Student: An arginine on one strand of this target meets both a tyrosine ring and acidic side chains from the antibody. The target is a DUF3465 domain-containing protein from Verrucomicrobiota, with this sequence: MIINIGEYVHIIHRQLFQSDAQRHFVGTVEGHEGNLIRVKGYLFAMDSSHSQFVRREQLRTRIVALSDAVIVNVLPSHVKIDHITYTHRPNGDIHITDGTDWRFDITHL

The starting antibody Fv is: VH: EVQLVQSGAEVKKPGSSVKVSCKASGYTFTNYYIHWVRQAPGQGLEWIGEIEPVFGTPKYNQKFKDRATLTVDKSTSTAYMELSSLRSEDTAVYYCAREDNGPFYEGLDVWGQGTLVTVSS VL: DIQMTQSPSSVSASVGDRVTITCKASQSIIDELAWYQQKPGKSPKLLIYKALGPQSGVPSRFSDSGSGTDFTLTISSLQPEDFATYFCQQVFSDTWTFGGGTKVEIK

Predicted complex (target, then binder):
């Protein structure tokens, strides 16, 4: 997979067990080398007490190895990447939105 | 081998400044945040701040913001912490530490050996 | 700032004992907590990042539990090399804070 500098990405750590922590990273690609990408953005961690993803306040730069352990979704260039929020529906559906009419279903990821 | 090697122990007078170096080796310096943590004798650990190594952007514990200065030199893979207006309560071992940069980790996975700074009149 | 209250401050134990160390955060940190081991005269060593479990090379007798505000580090059968001071740390907020430490001493 070729991921370009300046693209927006939503990155999911694949769970090996259902009890594994659910962590997503959303940000902008700043560089790449081989199977490594450098991404600047925010971590979203599942708050198990409230069954909701919570964005960490810290803007971080991360090096991500593209492997079977992660899912990388390239987001459209029109997305307001700094405004990503999670919507949790009663039926178990999870979407991400940016405060516009754009949304991305991540329920089955 | 991934290592952080710090400068040697220092004895300082109250009101002076100290600058501690932390040289990284065995990894790509610009891929990892560097943190500074101190430990007074017989006491716990206290976070001073962090620095992003590409642009040299620091973030400080508010307690130290007026006296601490964190910098990096990418060309030598070295981080620096300067603490000014030293007082006797600043006597401590000062550590640099690397933040793990995996998408799922934020722990301090590699630590320097520590630098004892003694402030005495 | 998020305060991390660690207990007990020290414990005297024998080889083979089960040792439990607790860490309480002043507000929820979800699972953004790390545990460190520090032997006398040495730098701290990362043992466990709660979200992902123990670091490579950490013996299986070390385990952790909890979420939100209440966290526990357990050493199931204490070994001679485990006599050290243990610290918890939250990494949830912009200002990282450590617990006060728990010194594990041989009885």
């Amino acid at each position: 997979m070729i991921i370009n500098i300046g693209e927006y990405v939503h990155i999911i750590h694949r769970q090996l067990f259902q009890s594994d922590a659910q962590r997503h990273f959303v940000g902008t690609v700043e560089g790449h080398e081989g199977n490594l990408i450098r991404v600047k953005g925010y971590l979203f961690a599942m708050d198990s007490s409230h069954s909701q993803f919570v964005r960490r306040e810290q803007l971080r730069t991360r090096i991500v190895a593209l492997s079977d352990a992660v899912i990388v979704n390239v987001l459209p260039s029109h997305v307001k990447i700094d405004h990503i929020t999670y919507t949790h529906r009663p039926n178990g559906d999870i979407h991400i939105t940016d405060g516009t009419d754009w949304r991305f279903d991540i329920t089955h990821l | 081998e991934v290592q952080l090697v710090q400068s040697g122990a220092e004895v300082k007078k109250p009101g002076s400044s100290v600058k501690v170096s932390c040289k990284a080796s065995g990894y790509t310096f610009t891929n990892y945040y560097i943190h500074w943590v101190r430990q007074a004798p017989g006491q716990g650990l206290e976070w001073i701040g962090e620095i992003e190594p590409v642009f040299g952007t620091p973030k400080y514990n508010q307690k130290f913001k007026d006296r601490a200065t964190l910098t990096v030199d990418k060309s030598t893979s070295t981080a620096y912490m300067e603490l000014s207006s030293l007082r006797s309560e600043d006597t401590a071992v000062y550590y640099c530490a690397r933040e793990d940069n995996g998408p799922f980790y934020e722990g301090l996975d590699v630590w320097g050996q520590g630098t004892l700074v003694t402030v005495s009149s | 700032d998020i305060q991390m209250t660690q207990s007990p401050s020290s414990v005297s134990a024998s080889v083979g004992d089960r040792v439990t160390i607790t860490c309480k955060a002043s507000q929820s940190i979800i699972d953004e907590l790390a545990w460190y081991q520090q032997k006398p005269g040495k730098s701290p060593k990362l043992l466990i990042y709660k979200a992902l479990g123990p670091q490579s090379g950490v013996p299986s007798r070390f385990s952790d539990s909890g979420s939100g505000t209440d966290f526990t580090l357990t050493i199931s059968s204490l070994q001679p090399e485990d006599f050290a001071t243990y610290f918890c740390q939250q990494v949830f907020s912009d200002t990282w804070t450590f617990g006060g430490g728990t010194k594990v001493e041989i009885k």

How should I read the site?

Tutor: That residue is target Arg60, numbering sequentially along each chain. With Arg23, Arg56 and Arg62, it makes a positively charged surface interspersed with hydrophobic side chains. All structures and binding changes here are computed predictions, not experimental observations.

Student: What does light-chain L52D do?

Tutor: It is predicted to be harmless, with no clear benefit. Neither leucine nor aspartate keeps a steady hold on the target. Light-chain Ile30 picks up contact with target Ala45, but the starting design remains the incumbent, our best so far.

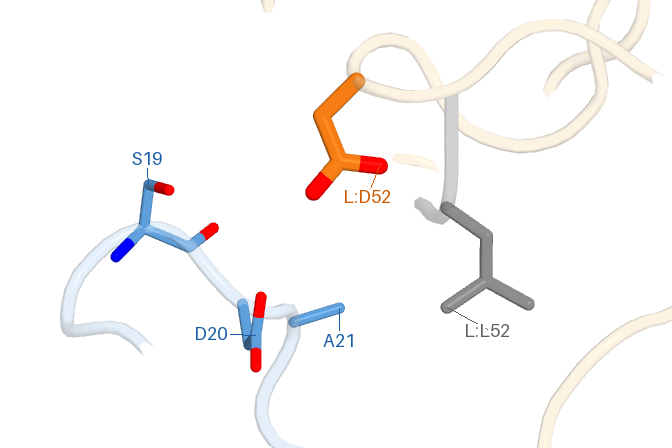
Light-chain L52D near target Ser19, Asp20 and Ala21, with the old binder overlaid on the new pose (old side chain gray, new orange, target blue). Dashes in these pictures mark polar contacts in a single prediction; the text follows the consensus of the predictions, so the two can differ.

Student: And heavy-chain Y33S/E106D?

Tutor: That is a large predicted loss. In the incumbent, Tyr33 rests against target Arg60, and Glu106 forms salt bridges with target Arg56 and Arg62. The candidate has no reliable pose, and this pair alone cannot tell us which swap is responsible.

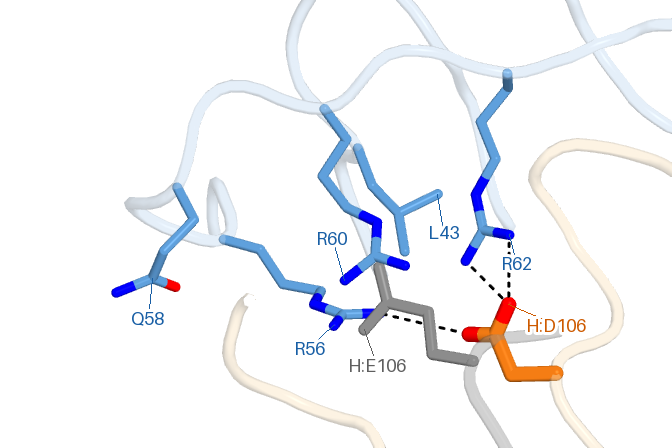
Heavy-chain E106D among target Leu43, Arg56, Gln58, Arg60 and Arg62.

Student: What about heavy-chain Y33S alone?

Tutor: The modelled interaction gets far weaker, so this swap needs no help to do damage. The pose is again uncertain, but serine presumably cannot replace the broad ring lying against target Arg60.

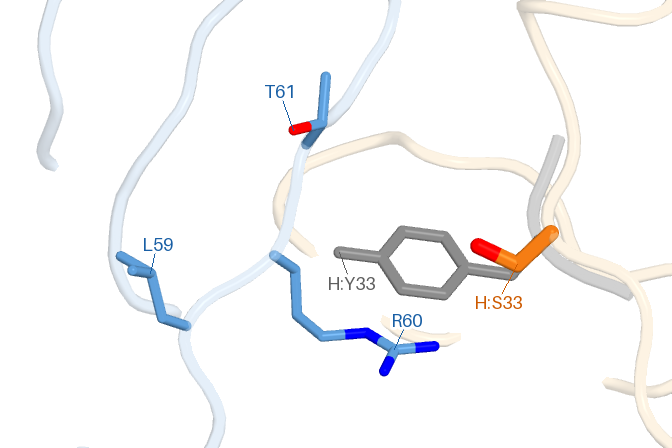
Heavy-chain Y33S placed on the earlier pose, beside target Leu59, Arg60 and Thr61.

Student: How does heavy-chain Y33D fare with light-chain Y49F?

Tutor: The pair is computed to be strongly unfavorable. It removes the ring against target Arg60 and the light-chain hydroxyl that can hydrogen-bond to target Arg23. No dependable pose emerges, and the two effects cannot be separated.

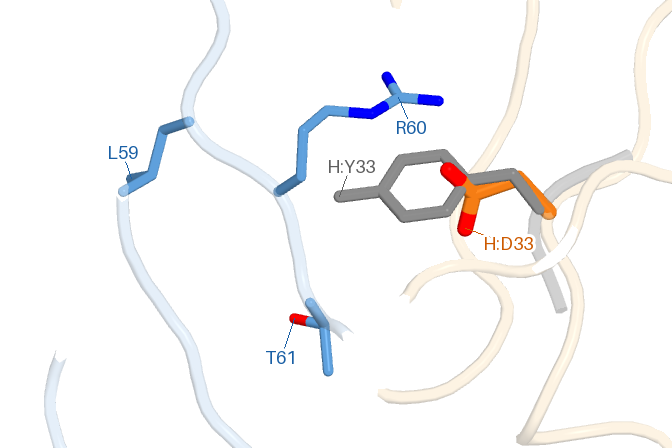
Heavy-chain Y33D placed on the earlier pose, near target Leu59, Arg60 and Thr61.

Student: What happens with light-chain E32W?

Tutor: Predicted binding is about unchanged, so the incumbent stays. Glutamate forms salt bridges with target Arg23 and Arg56, while tryptophan lies against those arginines and target Leu43 and Ala45. Broader packing apparently makes up for the lost charge pairing.

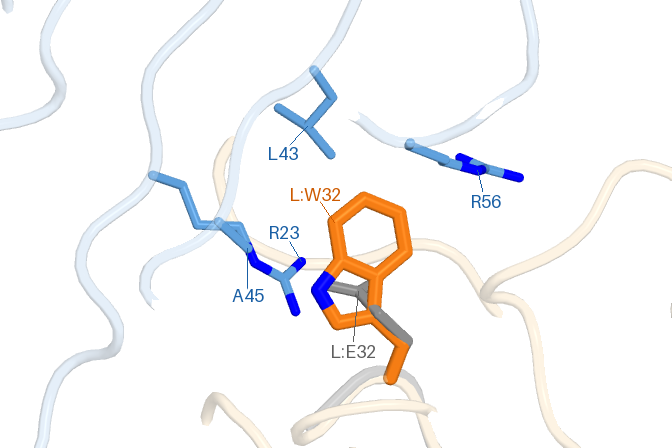
Light-chain E32W with target Arg23, Leu43, Ala45 and Arg56.

Student: And heavy-chain G102D?

Tutor: It is a predicted gain, and this candidate becomes the incumbent. The contacts do not explain it well. Glycine, in CDR-H3, makes a backbone hydrogen bond to target Arg62, which aspartate only grazes. Elsewhere, light-chain Asp94 gains a backbone hydrogen bond to target Glu57, and heavy-chain Glu106 loses its packing against Arg62. Extra negative charge may simply suit this basic surface.

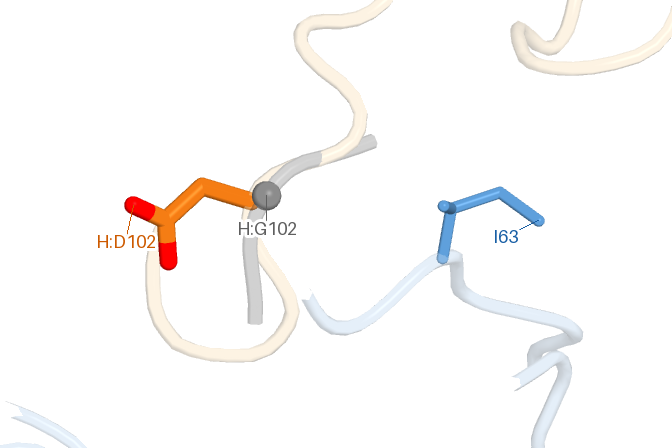
Heavy-chain G102D beside target Ile63.

Student: With that carried forward, what does light-chain F92Q do?

Tutor: It is computed to be roughly neutral and is not kept. The CDR-L3 phenylalanine leans on target Arg56 and hydrogen-bonds to it through the backbone, whereas glutamine hardly reaches it. Those contacts seem dispensable.

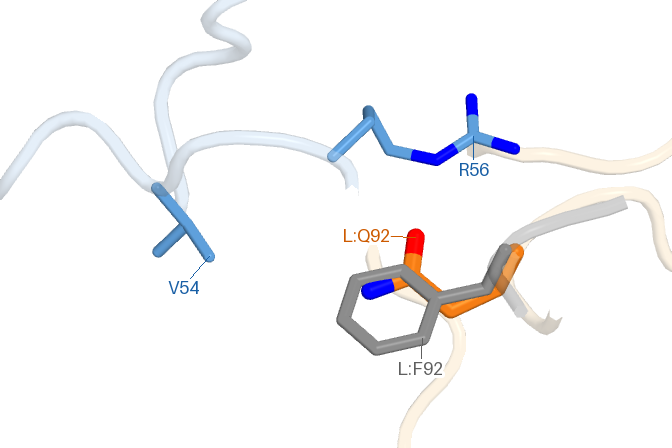
Light-chain F92Q near target Val54 and Arg56.

Student: What about light-chain I30E?

Tutor: That swap is predicted to be very harmful. This CDR-L1 isoleucine sits against target Asp47 and Val54. The candidate cannot be placed with confidence, but glutamate would plausibly spoil the hydrophobic contact with the valine and repel the aspartate. Even a basic site has places unsuited to an acid.

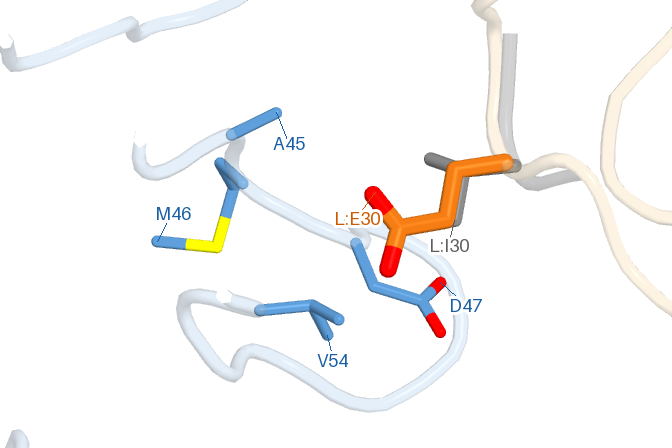
Light-chain I30E placed on the earlier pose, by target Ala45, Met46, Asp47 and Val54.

Student: How does heavy-chain E52Q turn out?

Tutor: The modelled interaction gets weaker. The CDR-H2 glutamate has a salt bridge to target Arg38, while neutral glutamine rests on target Ile63 instead. Heavy-chain Glu106 gains a bridge to target Arg60, and light-chain Asp94 loses its backbone bond to target Glu57. The pairing with Arg38 is probably worth more than its replacements.

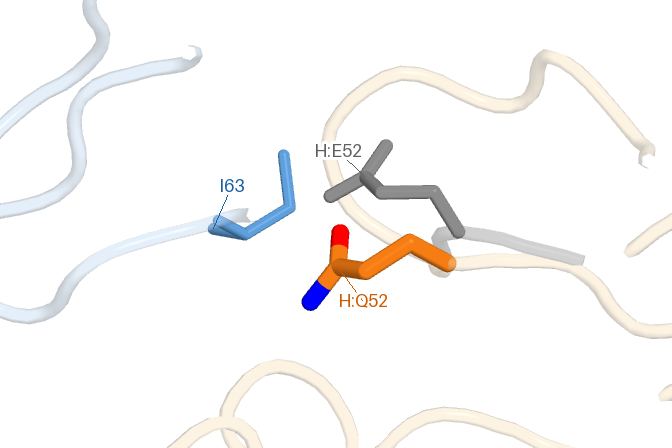
Heavy-chain E52Q beside target Ile63, with the old binder overlaid on the new pose.

Student: And heavy-chain Y33A with light-chain W96T?

Tutor: Together they give a large predicted loss. In the incumbent, Tyr33 both covers target Arg60 and hydrogen-bonds to the backbone of target Thr61, while Trp96 only brushes target Gln58 and Arg60. There is no trustworthy new pose. The serine result makes Tyr33 the likelier cause, without clearing the other swap.

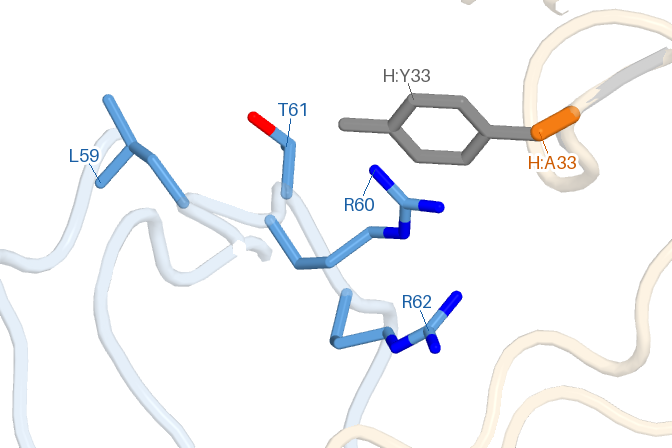
Heavy-chain Y33A placed on the earlier pose, along target Leu59 to Arg62.

Student: What does heavy-chain Y33H do?

Tutor: It is computed to be highly unfavorable, with no reliable pose. Histidine is aromatic, but it is smaller and lacks the hydroxyl. Tyrosine's reach may be needed to engage target Arg60 and the Thr61 backbone together.

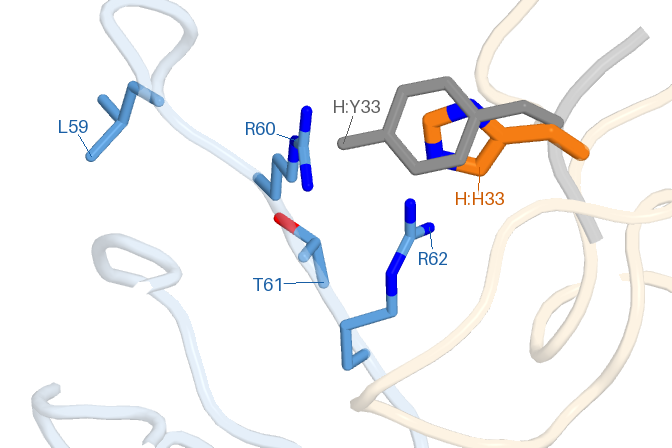
Heavy-chain Y33H with target Leu59, Arg60, Thr61 and Arg62.

Student: What about heavy-chain N101Q?

Tutor: This one is predicted to be harmful. Both amides only skim target Arg62 and Ile63. Heavy-chain Tyr105 even gains a backbone hydrogen bond to Arg62, and heavy-chain Glu106 a salt bridge to target Arg60, so the contacts leave the loss unexplained.

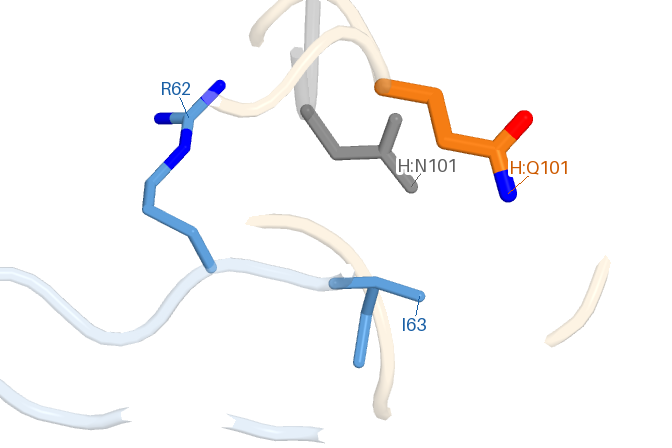
Heavy-chain N101Q near target Arg62 and Ile63.

Student: How does heavy-chain E106Y fare?

Tutor: The modelled interaction gets stronger, and Tyr106 joins Asp102 in the incumbent. Salt bridges to target Arg56 and Arg62 give way to packing against target Leu43, Arg56 and Gln58, while light-chain Val91 loses its backbone bond to Arg56. A ring can cover both leucine and the flat face of arginine, which may be more useful here than another acid.

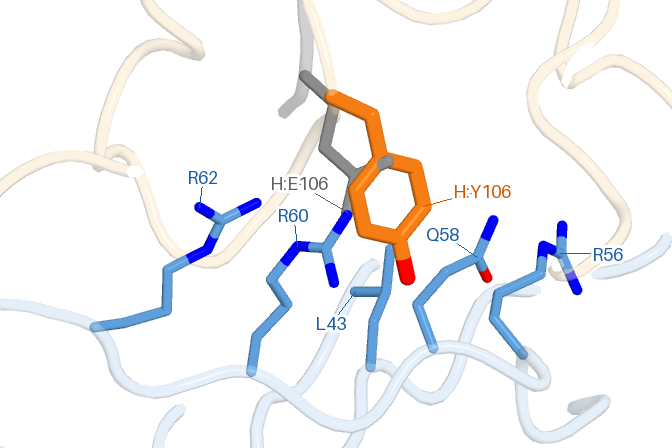
Heavy-chain E106Y among target Leu43, Arg56, Gln58, Arg60 and Arg62.

Student: And heavy-chain N31F/G107N?

Tutor: The pair is predicted to be helpful, and both swaps are carried forward. In CDR-H1, Asn31 hydrogen-bonds to target Arg38 and touches target Ile63; phenylalanine gives up that bond and lies against target Leu36 and Ile63. Position 107 has no lasting target contact either way, and heavy-chain Asn101 gains a hydrogen bond to the Ile63 backbone. Better hydrophobic coverage is a plausible reason, but neither swap is tested alone.

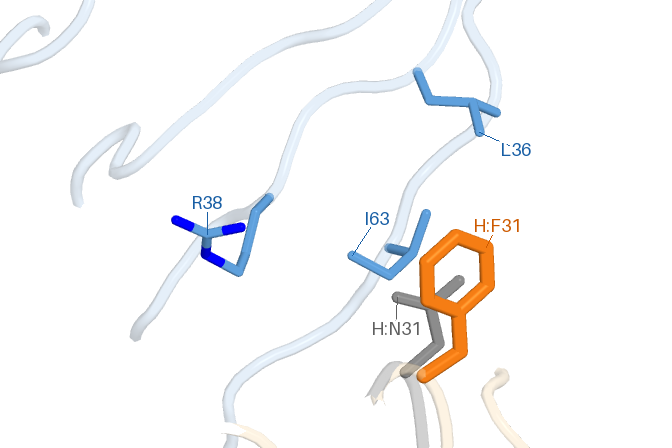
Heavy-chain N31F with target Leu36, Arg38 and Ile63.

Student: What happens with heavy-chain N101K/D102I?

Tutor: The result is a large predicted loss. Asn101 holds target Ile63 by packing and a hydrogen bond, and Asp102 makes a backbone bond to target Arg62 in this incumbent. Lysine finds no stable partner, isoleucine meets target His13, and the pose shifts. Heavy-chain Phe31 slides from target Ile63 to Ala65, and heavy-chain Tyr33 leaves target Arg60 and Thr61 for Arg62 and Ile63. A more positive loop may sit poorly among the arginines, though the blame cannot be divided.

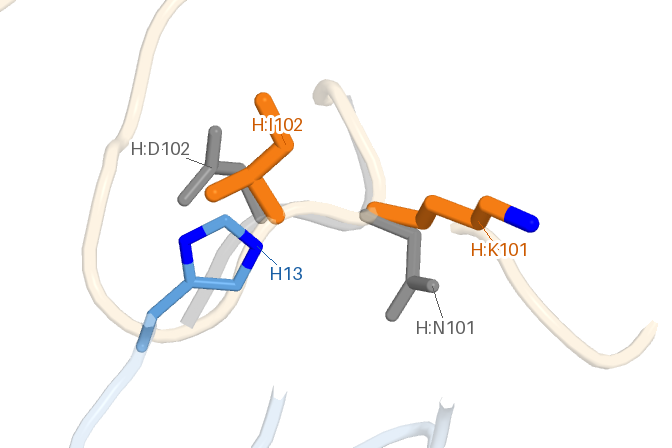
Heavy-chain N101K/D102I near target His13, with the old binder overlaid on the new pose.

Student: Which design comes out best overall?

Tutor: The one carrying heavy-chain N31F/G102D/E106Y/G107N, a large predicted gain over the start, with a confidently modelled interface. Its sequence is: VH: EVQLVQSGAEVKKPGSSVKVSCKASGYTFTFYYIHWVRQAPGQGLEWIGEIEPVFGTPKYNQKFKDRATLTVDKSTSTAYMELSSLRSEDTAVYYCAREDNDPFYYNLDVWGQGTLVTVSS VL: DIQMTQSPSSVSASVGDRVTITCKASQSIIDELAWYQQKPGKSPKLLIYKALGPQSGVPSRFSDSGSGTDFTLTISSLQPEDFATYFCQQVFSDTWTFGGGTKVEIK

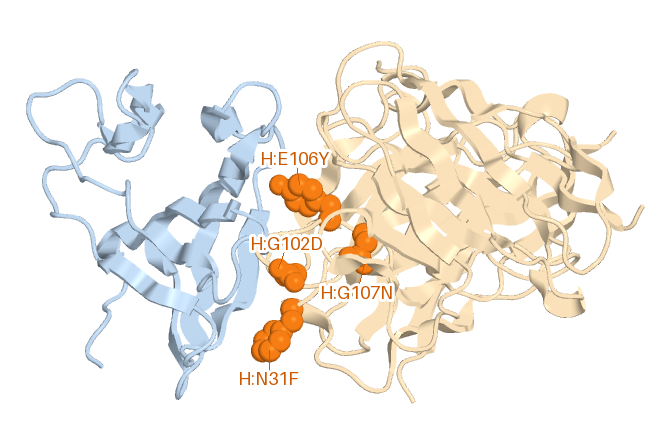
The final complex, with the target pale blue, the binder pale orange and side chains that differ from the start as orange spheres.

Student: So what does this target want from a binder?

Tutor: The predictions favor a mixture of aromatic rings and acids around its arginines. On the heavy chain, that means Tyr33 against target Arg60, Tyr106 over target Leu43 and Arg56, glutamate at 52, asparagine at 101 and aspartate at 102. Heavy-chain Phe31, on target Leu36 and Ile63, is favored together with Asn107.

Heavy-chain Glu50 and Glu99 pair with target Arg60, and heavy-chain Pro103 and Phe104 cover neighboring strands, although no candidate tests them. On the light chain, hydrophobic Ile30 suits target Val54, while position 32 accepts glutamate or tryptophan, and 92 phenylalanine or glutamine.

The predictions argue against shrinking heavy-chain Tyr33, putting an acid beside target Asp47, neutralizing heavy-chain Glu52, or replacing heavy-chain Asn101 and Asp102 with a basic and hydrophobic pair.